The target is a flavin reductase from Micromonospora, or possibly one domain of it, and the binder is an antibody Fv.

Target sequence: MWTCDACGRDWPCPATRATPTDAARRATLIPEFSRITRRAIRDLRGRPGGPDPIAIVRRFLWFLPLTDEEARAVALRLR

Starting design: VH: EVQLQESGPSLVKPSQTLSLTCSVTGDSITSNYWSWIRKFPGNKLEYMGYIDSDGSAVYHPSLKSRISITRDTSKNQYYLQLNSVTTEDTATYYCASGDGRVWGAGTTVTVSS VL: DIVLTQSPATLSVTPGDSVSLSCRASQSDVVIVHWYQQKSHESPRLLIKYDTVRASGIPSRFSGSGSGTDFTLSINSVETEDFGMYFCQQILQWPSTFGGGTKLEIK

Modelled complex:
């Protein structure tokens, strides 16, 4: 399920996204959230009015400074 | 335009510490993350680690016990220290922007008696 | 660590040929690659980001693709300036790792 149990917003919620990401945390987060992004693309893309793949990448890999073209390439790779 | 330049000794004796400097111009080292990468004889590349915008660093697990990456924001420089070197640390050492877009010219370091 | 295996080790071609360079990852986990060119006595030059995105200033004859654990750099109509070493790098798993390289040389 892609909602935050604590606040009811789409996960990751603003509180999660505000968690500090130092270098050590970022190295751990990238592989973990790449796998999460793949699952989210599979779960969300088949619905009418669902988010485009760029939006999914930006939601779940929020800590990466990706251009739109780069985010699309990541989304295509991860689907 | 961002430019990176490595400096340091070209010869280091076994068991000593290898120390290199990367001087960055055209960008602040606090606005990006910055890498050290080395190329061994035989064209093998190794990503040694990086320092992030907040000054925290992450290291290749095989180097973690003997590597340090630090910075001096007032000089816009970041540094590599590699302790207890052996001849297997002989390589060309590059500093690079974290995204791989800009690389220094590289500096060849030989570890030899 | 993710091992990237590049093949062939050496590829001999005539200018004007079209070629494909292979990079294969040791695991099917989440992997995406960058591609670099390195000519003799030069630093690596970023060619392709995130499997498919050409870096700024890279000619359109360079293109990239990936499927599963297989990644390909394609060069349509090789030019004399294209000879040199080519490396892939995976960036989604820590530590980031490089392939062993493919040498593109004149036949």
């Amino acid at each position: 399920m892609w909602t935050c149990d604590a606040c009811g917003r789409d996960w990751p919620c603003p509180a999660t996204r505000a968690t500090p990401t130092d270098a050590a945390r970022r190295a751990t987060l990238i592989p973990e959230f790449s796998r999460i992004t793949r699952r989210a693309i599979r779960d969300l893309r088949g619905r009418p009015g669902g988010p485009d793949p760029i939006a999914i990448v930006r939601r779940f890999l929020w800590f990466l400074p990706l251009t739109d073209e780069e985010a699309r390439a990541v989304a295509l790779r991860l689907r | 335009e961002v430019q990176l330049q490595e400096s340091g000794p070209s010869l280091v004796k076994p068991s000593q510490t290898l120390s290199l400097t990367c001087s960055v111009t055209g960008d602040s080292i606090t606005s990006n993350y910055w890498s050290w990468i080395r190329k061994f004889p035989g064209n093998k590349l190794e990503y040694m680690g990086y320092i992030d915008s907040d000054g925290s660093a992450v290291y290749h697990p095989s180097l973690k016990s003997r590597i340090s990456i630090t910075r001096d924001t007032s000089k816009n420089q970041y540094y590599l220290q590699l302790n207890s070197v052996t001849t297997e640390d002989t390589a060309t050492y590059y500093c690079a922007s974290g995204d791989g877009r800009v690389w220094g010219a590289g500096t060849t370091v030989t570890v030899s008696s | 660590d993710i091992v990237l295996t590049q093949s062939p080790a050496t590829l001999s071609v005539t200018p004007g040929d079209s070629v494909s360079l292979s990079c294969r990852a040791s695991q099917s986990d989440v992997v995406i690659v960058h591609w670099y060119q390195q000519k003799s006595h030069e630093s690596p030059r970023l060619l392709i980001k995130y499997d498919t995105v050409r870096a700024s200033g890279i000619p359109s004859r360079f293109s990239g693709s990936g499927s599963g654990t297989d990644f390909t750099l394609s060069i349509n109509s090789v030019e004399t300036e294209d000879f040199g070493m080519y490396f892939c790098q995976q960036i989604l798993q820590w530590p980031s790792t490089f392939g062993g390289g493919t040498k593109l040389e004149i036949k």

The site is mostly helical, spanning Asp22 to Arg38 and Leu64 to Leu78, and mixes hydrophobic and charged side chains. Antibody residues carry H: or L: and are numbered sequentially along each chain; unprefixed residues are the target's. All structures here are modeled, so read every binding effect as a prediction, not a measurement.

## Variant 1: L:Y50M

L:Tyr50 in CDR-L2 packs against Leu66, Glu70 and Val74. Under L:Y50M, predicted affinity drops sharply. No reliable pose emerges, which suggests that a flexible methionine cannot replace the ring's broad surface.

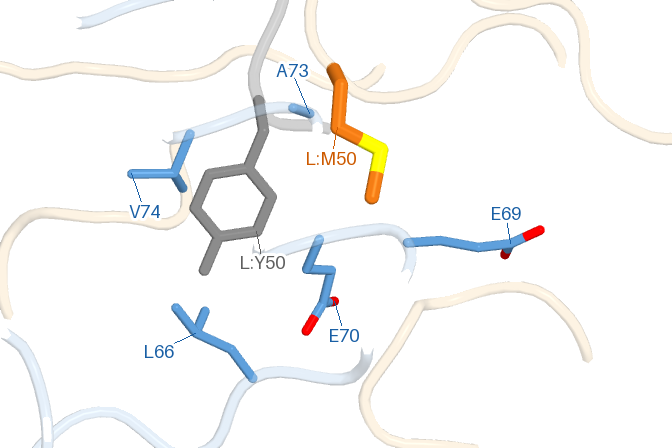
L:Y50M near Leu66, Glu70 and Val74, with the old side chain gray, the new one orange and target residues blue. The close-ups each come from a single predicted structure, whose polar contacts are dashed; the text follows the consensus of the predictions, so the two can differ.

## Variant 2: L:Y50R + L:D51W + L:I91K

Besides L:Tyr50, this replaces L:Asp51, which forms a salt bridge with Arg77, and L:Ile91, which grazes Ile30. The thing to know is that the trio greatly weakens the predicted interaction. The model cannot place it confidently. Removing an acid and adding two cations near hydrophobic residues could all contribute.

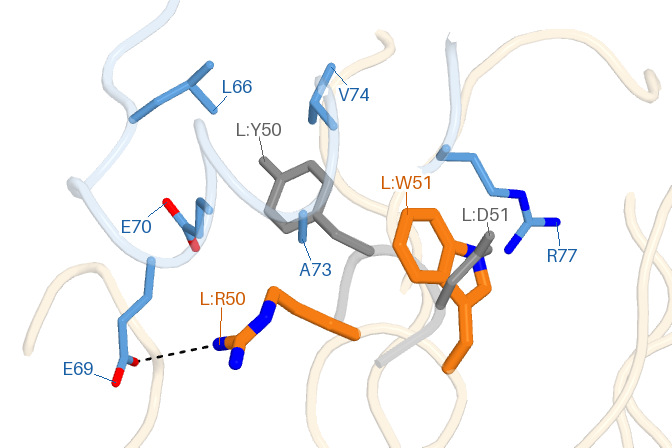
L:Y50R and L:D51W near Leu66, Glu70, Val74 and Arg77.

## Variant 3: L-to-H switch, H:S56E

H:Ser56 in CDR-H2 hydrogen-bonds to the Ala23 backbone. Following H:S56E, the modeled complex is less stable. The glutamate lies against Asp22, while H:Asp52 takes over the Ala23 bond and loses its salt bridge to Arg26. That loss and the adjacent negative charges probably explain the decline.

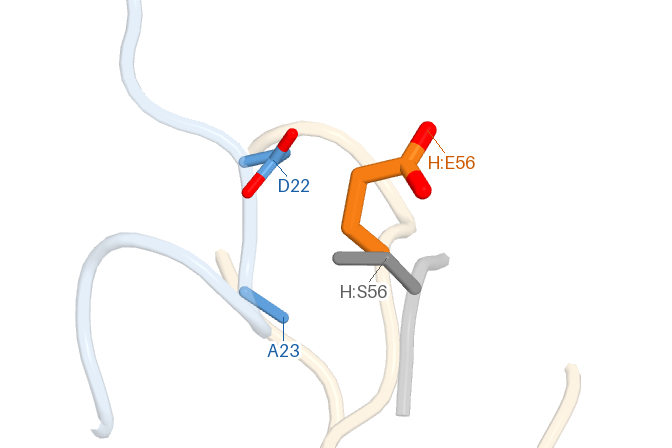
H:S56E beside Asp22 and Ala23.

## Variant 4: L:Y50W + L:L92F

L:Tyr50 covers Leu66, Glu70 and Val74, and L:Leu92 in CDR-L3 rests on Ile30. Against the target, this form is predicted to perform far worse than the working design. There is no dependable pose. Both replacements are bulkier, so crowding at either position is plausible.

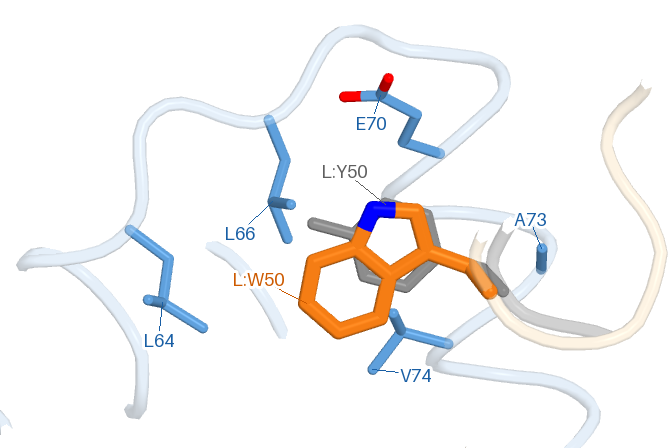
L:Y50W near Leu64, Leu66, Glu70 and Val74.

## Variant 5: L:V30P + L:V31I

In CDR-L1, L:Val30 packs on Ser34, Arg35 and Leu78, and the L:Val31 backbone hydrogen-bonds to Arg77. Under this pair, predicted affinity goes up, making it the working design.

L:Pro30 contacts Ser34, Arg35 and Arg38, while L:Ile31 only brushes Arg77. The backbones of L:Ser28 and L:Asp70 gain hydrogen bonds to Arg38 and Arg77 respectively, and L:Leu92 reaches Ser34. The L:Asp29 salt bridge to Arg35 and the H:Val58 contact with Ala24 disappear. Proline may stiffen the loop in a useful shape, though neither mutation is tested alone.

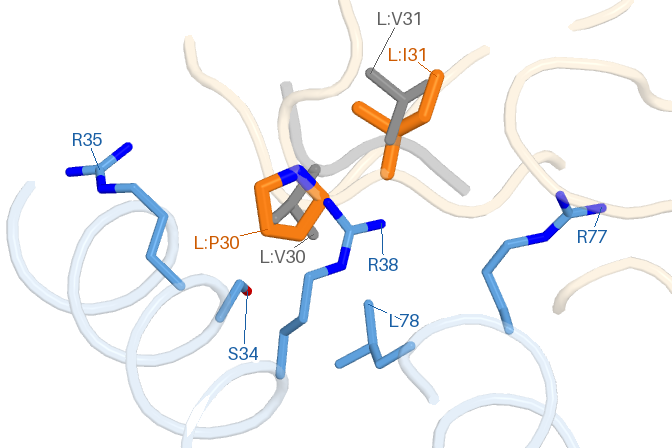
L:V30P + L:V31I near Ser34, Arg35, Arg38, Arg77 and Leu78.

## Variant 6: H:D54Y

H:Asp54 in CDR-H2 makes only glancing contact with Asp22. This mutation turns out to weaken the predicted interaction greatly. The tyrosine finds no steady partner, and the H:Ser56 and L:Ser28 hydrogen bonds vanish, as does H:Asp52's packing on Ala23. New contacts from L:Ile31 to Arg77 and L:Trp94 to Ala27 apparently cannot compensate for a shifted fit.

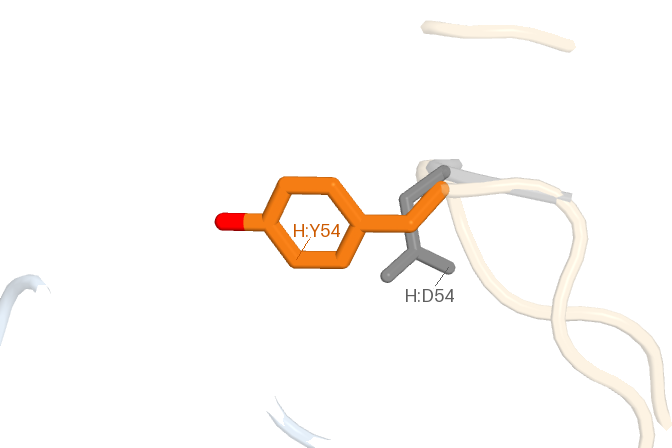
H:D54Y, with the old binder laid onto the new pose and no target residue close enough to draw.

## Variant 7: H:V58R + L:I31V + L:Y50L

H:Val58 sits on Ala23 and Ala27, L:Ile31 skims Arg77, and L:Tyr50 covers the Leu66 and Val74 patch. Following these mutations, the complex is predicted to be much less stable. Its pose is uncertain. Arginine seems oversized for the alanine surface, and the aromatic ring is gone again, but the effects cannot be separated.

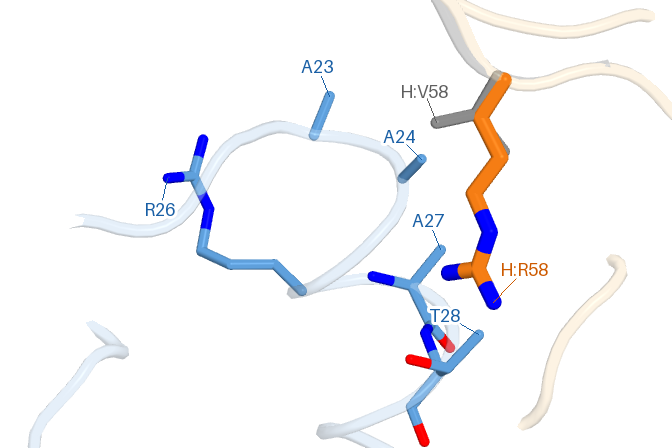
H:V58R near Ala23, Ala24 and Ala27, with the variant laid onto the earlier design's pose.

## Variant 8: L:I32Q

L:Ile32 in CDR-L1 packs against Val74 and Arg77. The L:I32Q form is expected to bind far worse than the working design. No convincing pose is found. A polar amide probably suits neither the valine nor the aliphatic part of the arginine.

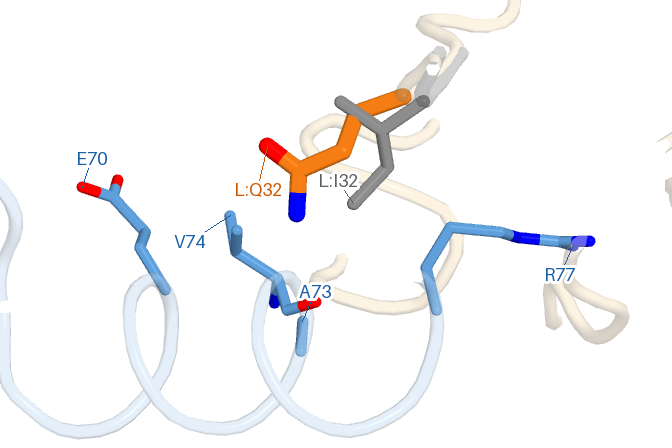
L:I32Q near Val74 and Arg77, with the variant laid onto the earlier design's pose.

## Variant 9: L:I31S + L:L92Q

L:Ile31 hardly reaches Arg77, whereas L:Leu92 packs on Ile30 and Ser34. Under this pair, computed affinity falls steeply. The model settles on no clear pose. Losing hydrophobic cover over Ile30 is a plausible cause, though the serine may also matter.

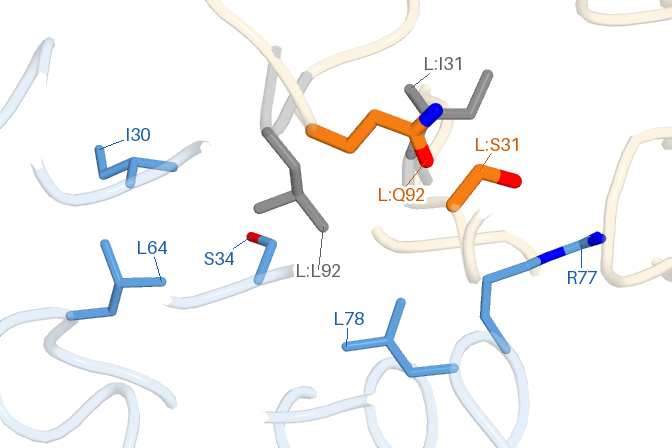
L:I31S + L:L92Q near Ile30, Ser34 and Arg77, with the variant laid onto the earlier design's pose.

## Variant 10: H:V58A

H:Val58 in CDR-H2 touches Ala23 and Ala27. The thing to know about H:V58A is that it strengthens the predicted interaction, so it joins the working design. The alanine keeps only Ala23, but L:Trp94 now packs on Ala27 and H:Ser56 on Asp22, while H:Asp52 stops packing on Ala23. The smaller side chain may let its neighbors settle closer.

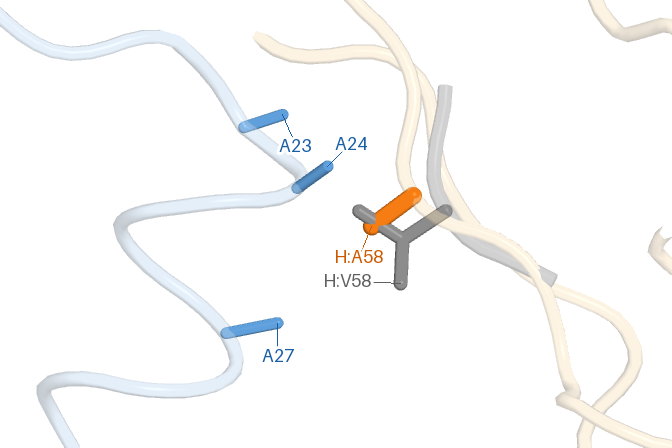
H:V58A beside Ala23, Ala24 and Ala27.

## Variant 11: H:N32G + H:Y33D + H:A57T

H:Asn32 and H:Tyr33 in CDR-H1 have no steady target contact, and H:Ala57 in CDR-H2 grazes Ala23 and Ala24. Following these mutations, the modeled complex is more stable, and all three carry forward.

H:Thr57 forms a backbone-to-backbone hydrogen bond with Ala24, while H:Tyr50 loses its bond to the Ala23 backbone. The new bond may help, but H:Gly32 and H:Asp33, still without steady contacts, could act indirectly.

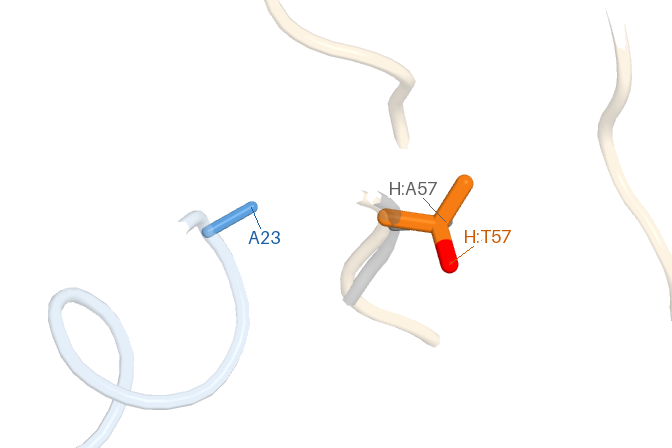
H:A57T beside Ala23.

## Variant 12: L:P30S + L:V53H

L:Pro30 lies against Ser34, Arg35 and Arg38, and L:Val53 in CDR-L2 against Glu69 and Glu70. This form is predicted to perform far worse than the working design. It yields no trustworthy pose. Serine may loosen CDR-L1, or histidine may fit poorly where the compact valine sat.

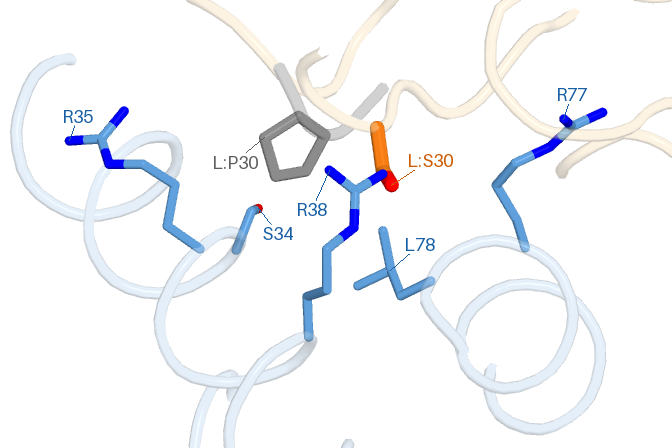
L:P30S near Ser34, Arg35 and Arg38, with the variant laid onto the earlier design's pose.

## Variant 13: L:S28D + L:I31W + L:L92S

The L:Ser28 backbone bonds to Arg38, L:Ile31 brushes Arg77, and L:Leu92 covers Ile30 and Ser34. Under this combination, predicted affinity goes far down. With the pose unresolved, added bulk at L:31 and lost packing at L:92 are only candidate explanations.

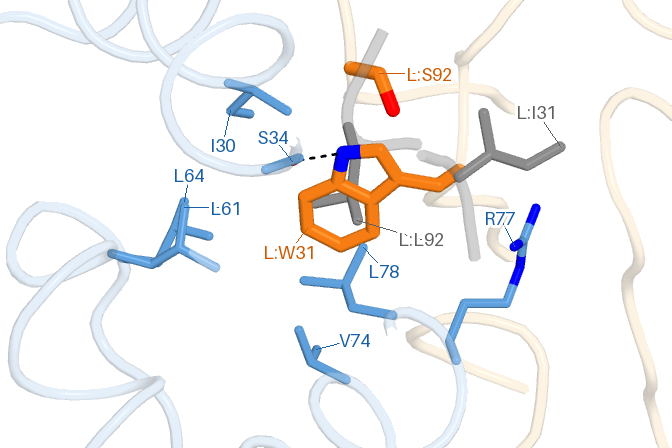
L:I31W and L:L92S near Ile30, Ser34, Arg77 and Leu78.

## Variant 14: L:W94F

L:Trp94 in CDR-L3 rests on Ala27. L:W94F leaves the predicted interaction about where it was, and the working design keeps tryptophan. Phenylalanine makes the same contact, so one ring seems sufficient for so small a partner.

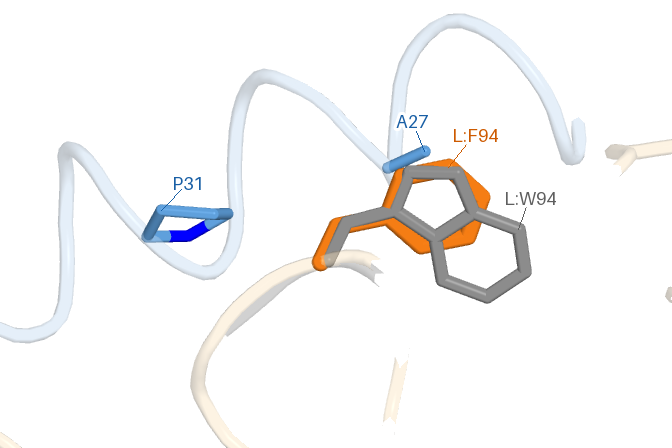
L:W94F near Ala27 and Pro31.

## Variant 15: L:S28D + L:I31G

L:Ser28 holds Arg38 through a backbone hydrogen bond, and L:Ile31 sits at the edge of Arg77. Following this pair, the modeled complex is much less stable. Yet L:Asp28 keeps the bond and adds a salt bridge to Arg38, L:Gly31 still grazes Arg77, and L:Asp51 gains packing on Arg77. These contacts do not explain the drop, though glycine could make the loop too flexible.

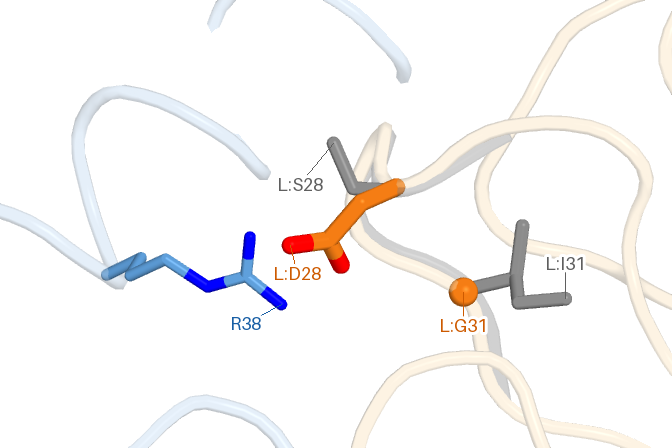
L:S28D + L:I31G with Arg38.

## What the predictions favor

The best design overall is variant 11, which carries L:V30P + L:V31I + H:N32G + H:Y33D + H:A57T + H:V58A. It is predicted to bind far better than the start, with a confidently modeled interface.

Final design: VH: EVQLQESGPSLVKPSQTLSLTCSVTGDSITSGDWSWIRKFPGNKLEYMGYIDSDGSTAYHPSLKSRISITRDTSKNQYYLQLNSVTTEDTATYYCASGDGRVWGAGTTVTVSS VL: DIVLTQSPATLSVTPGDSVSLSCRASQSDPIIVHWYQQKSHESPRLLIKYDTVRASGIPSRFSGSGSGTDFTLSINSVETEDFGMYFCQQILQWPSTFGGGTKLEIK

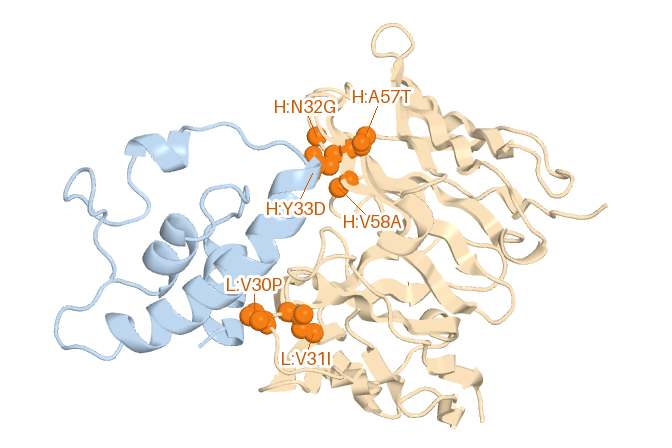
The final complex, with the target pale blue, the binder pale orange and side chains that differ from the start as orange spheres.

On the light chain, the predictions favor tyrosine at L:50 over Leu66 and Val74, isoleucine at L:32 against Val74 and Arg77, and leucine at L:92 on Ile30. The L:92 evidence comes only from combined mutations, as does the support for L:Pro30 with L:Ile31. Either tryptophan or phenylalanine serves at L:94. Around this packing, the favored design keeps salt bridges from L:Asp51 to Arg77, L:Lys49 to Glu70 and H:Asp52 to Arg26.

On the heavy chain, the surface around Ala23 appears to prefer small residues and hydrogen bonds to its backbone, as provided by H:Ser56, H:Thr57 and H:Ala58. The predictions argue against glutamate at H:56, tyrosine at H:54 and polar replacements in the hydrophobic contacts, and an extra salt bridge alone is no assurance of a better design.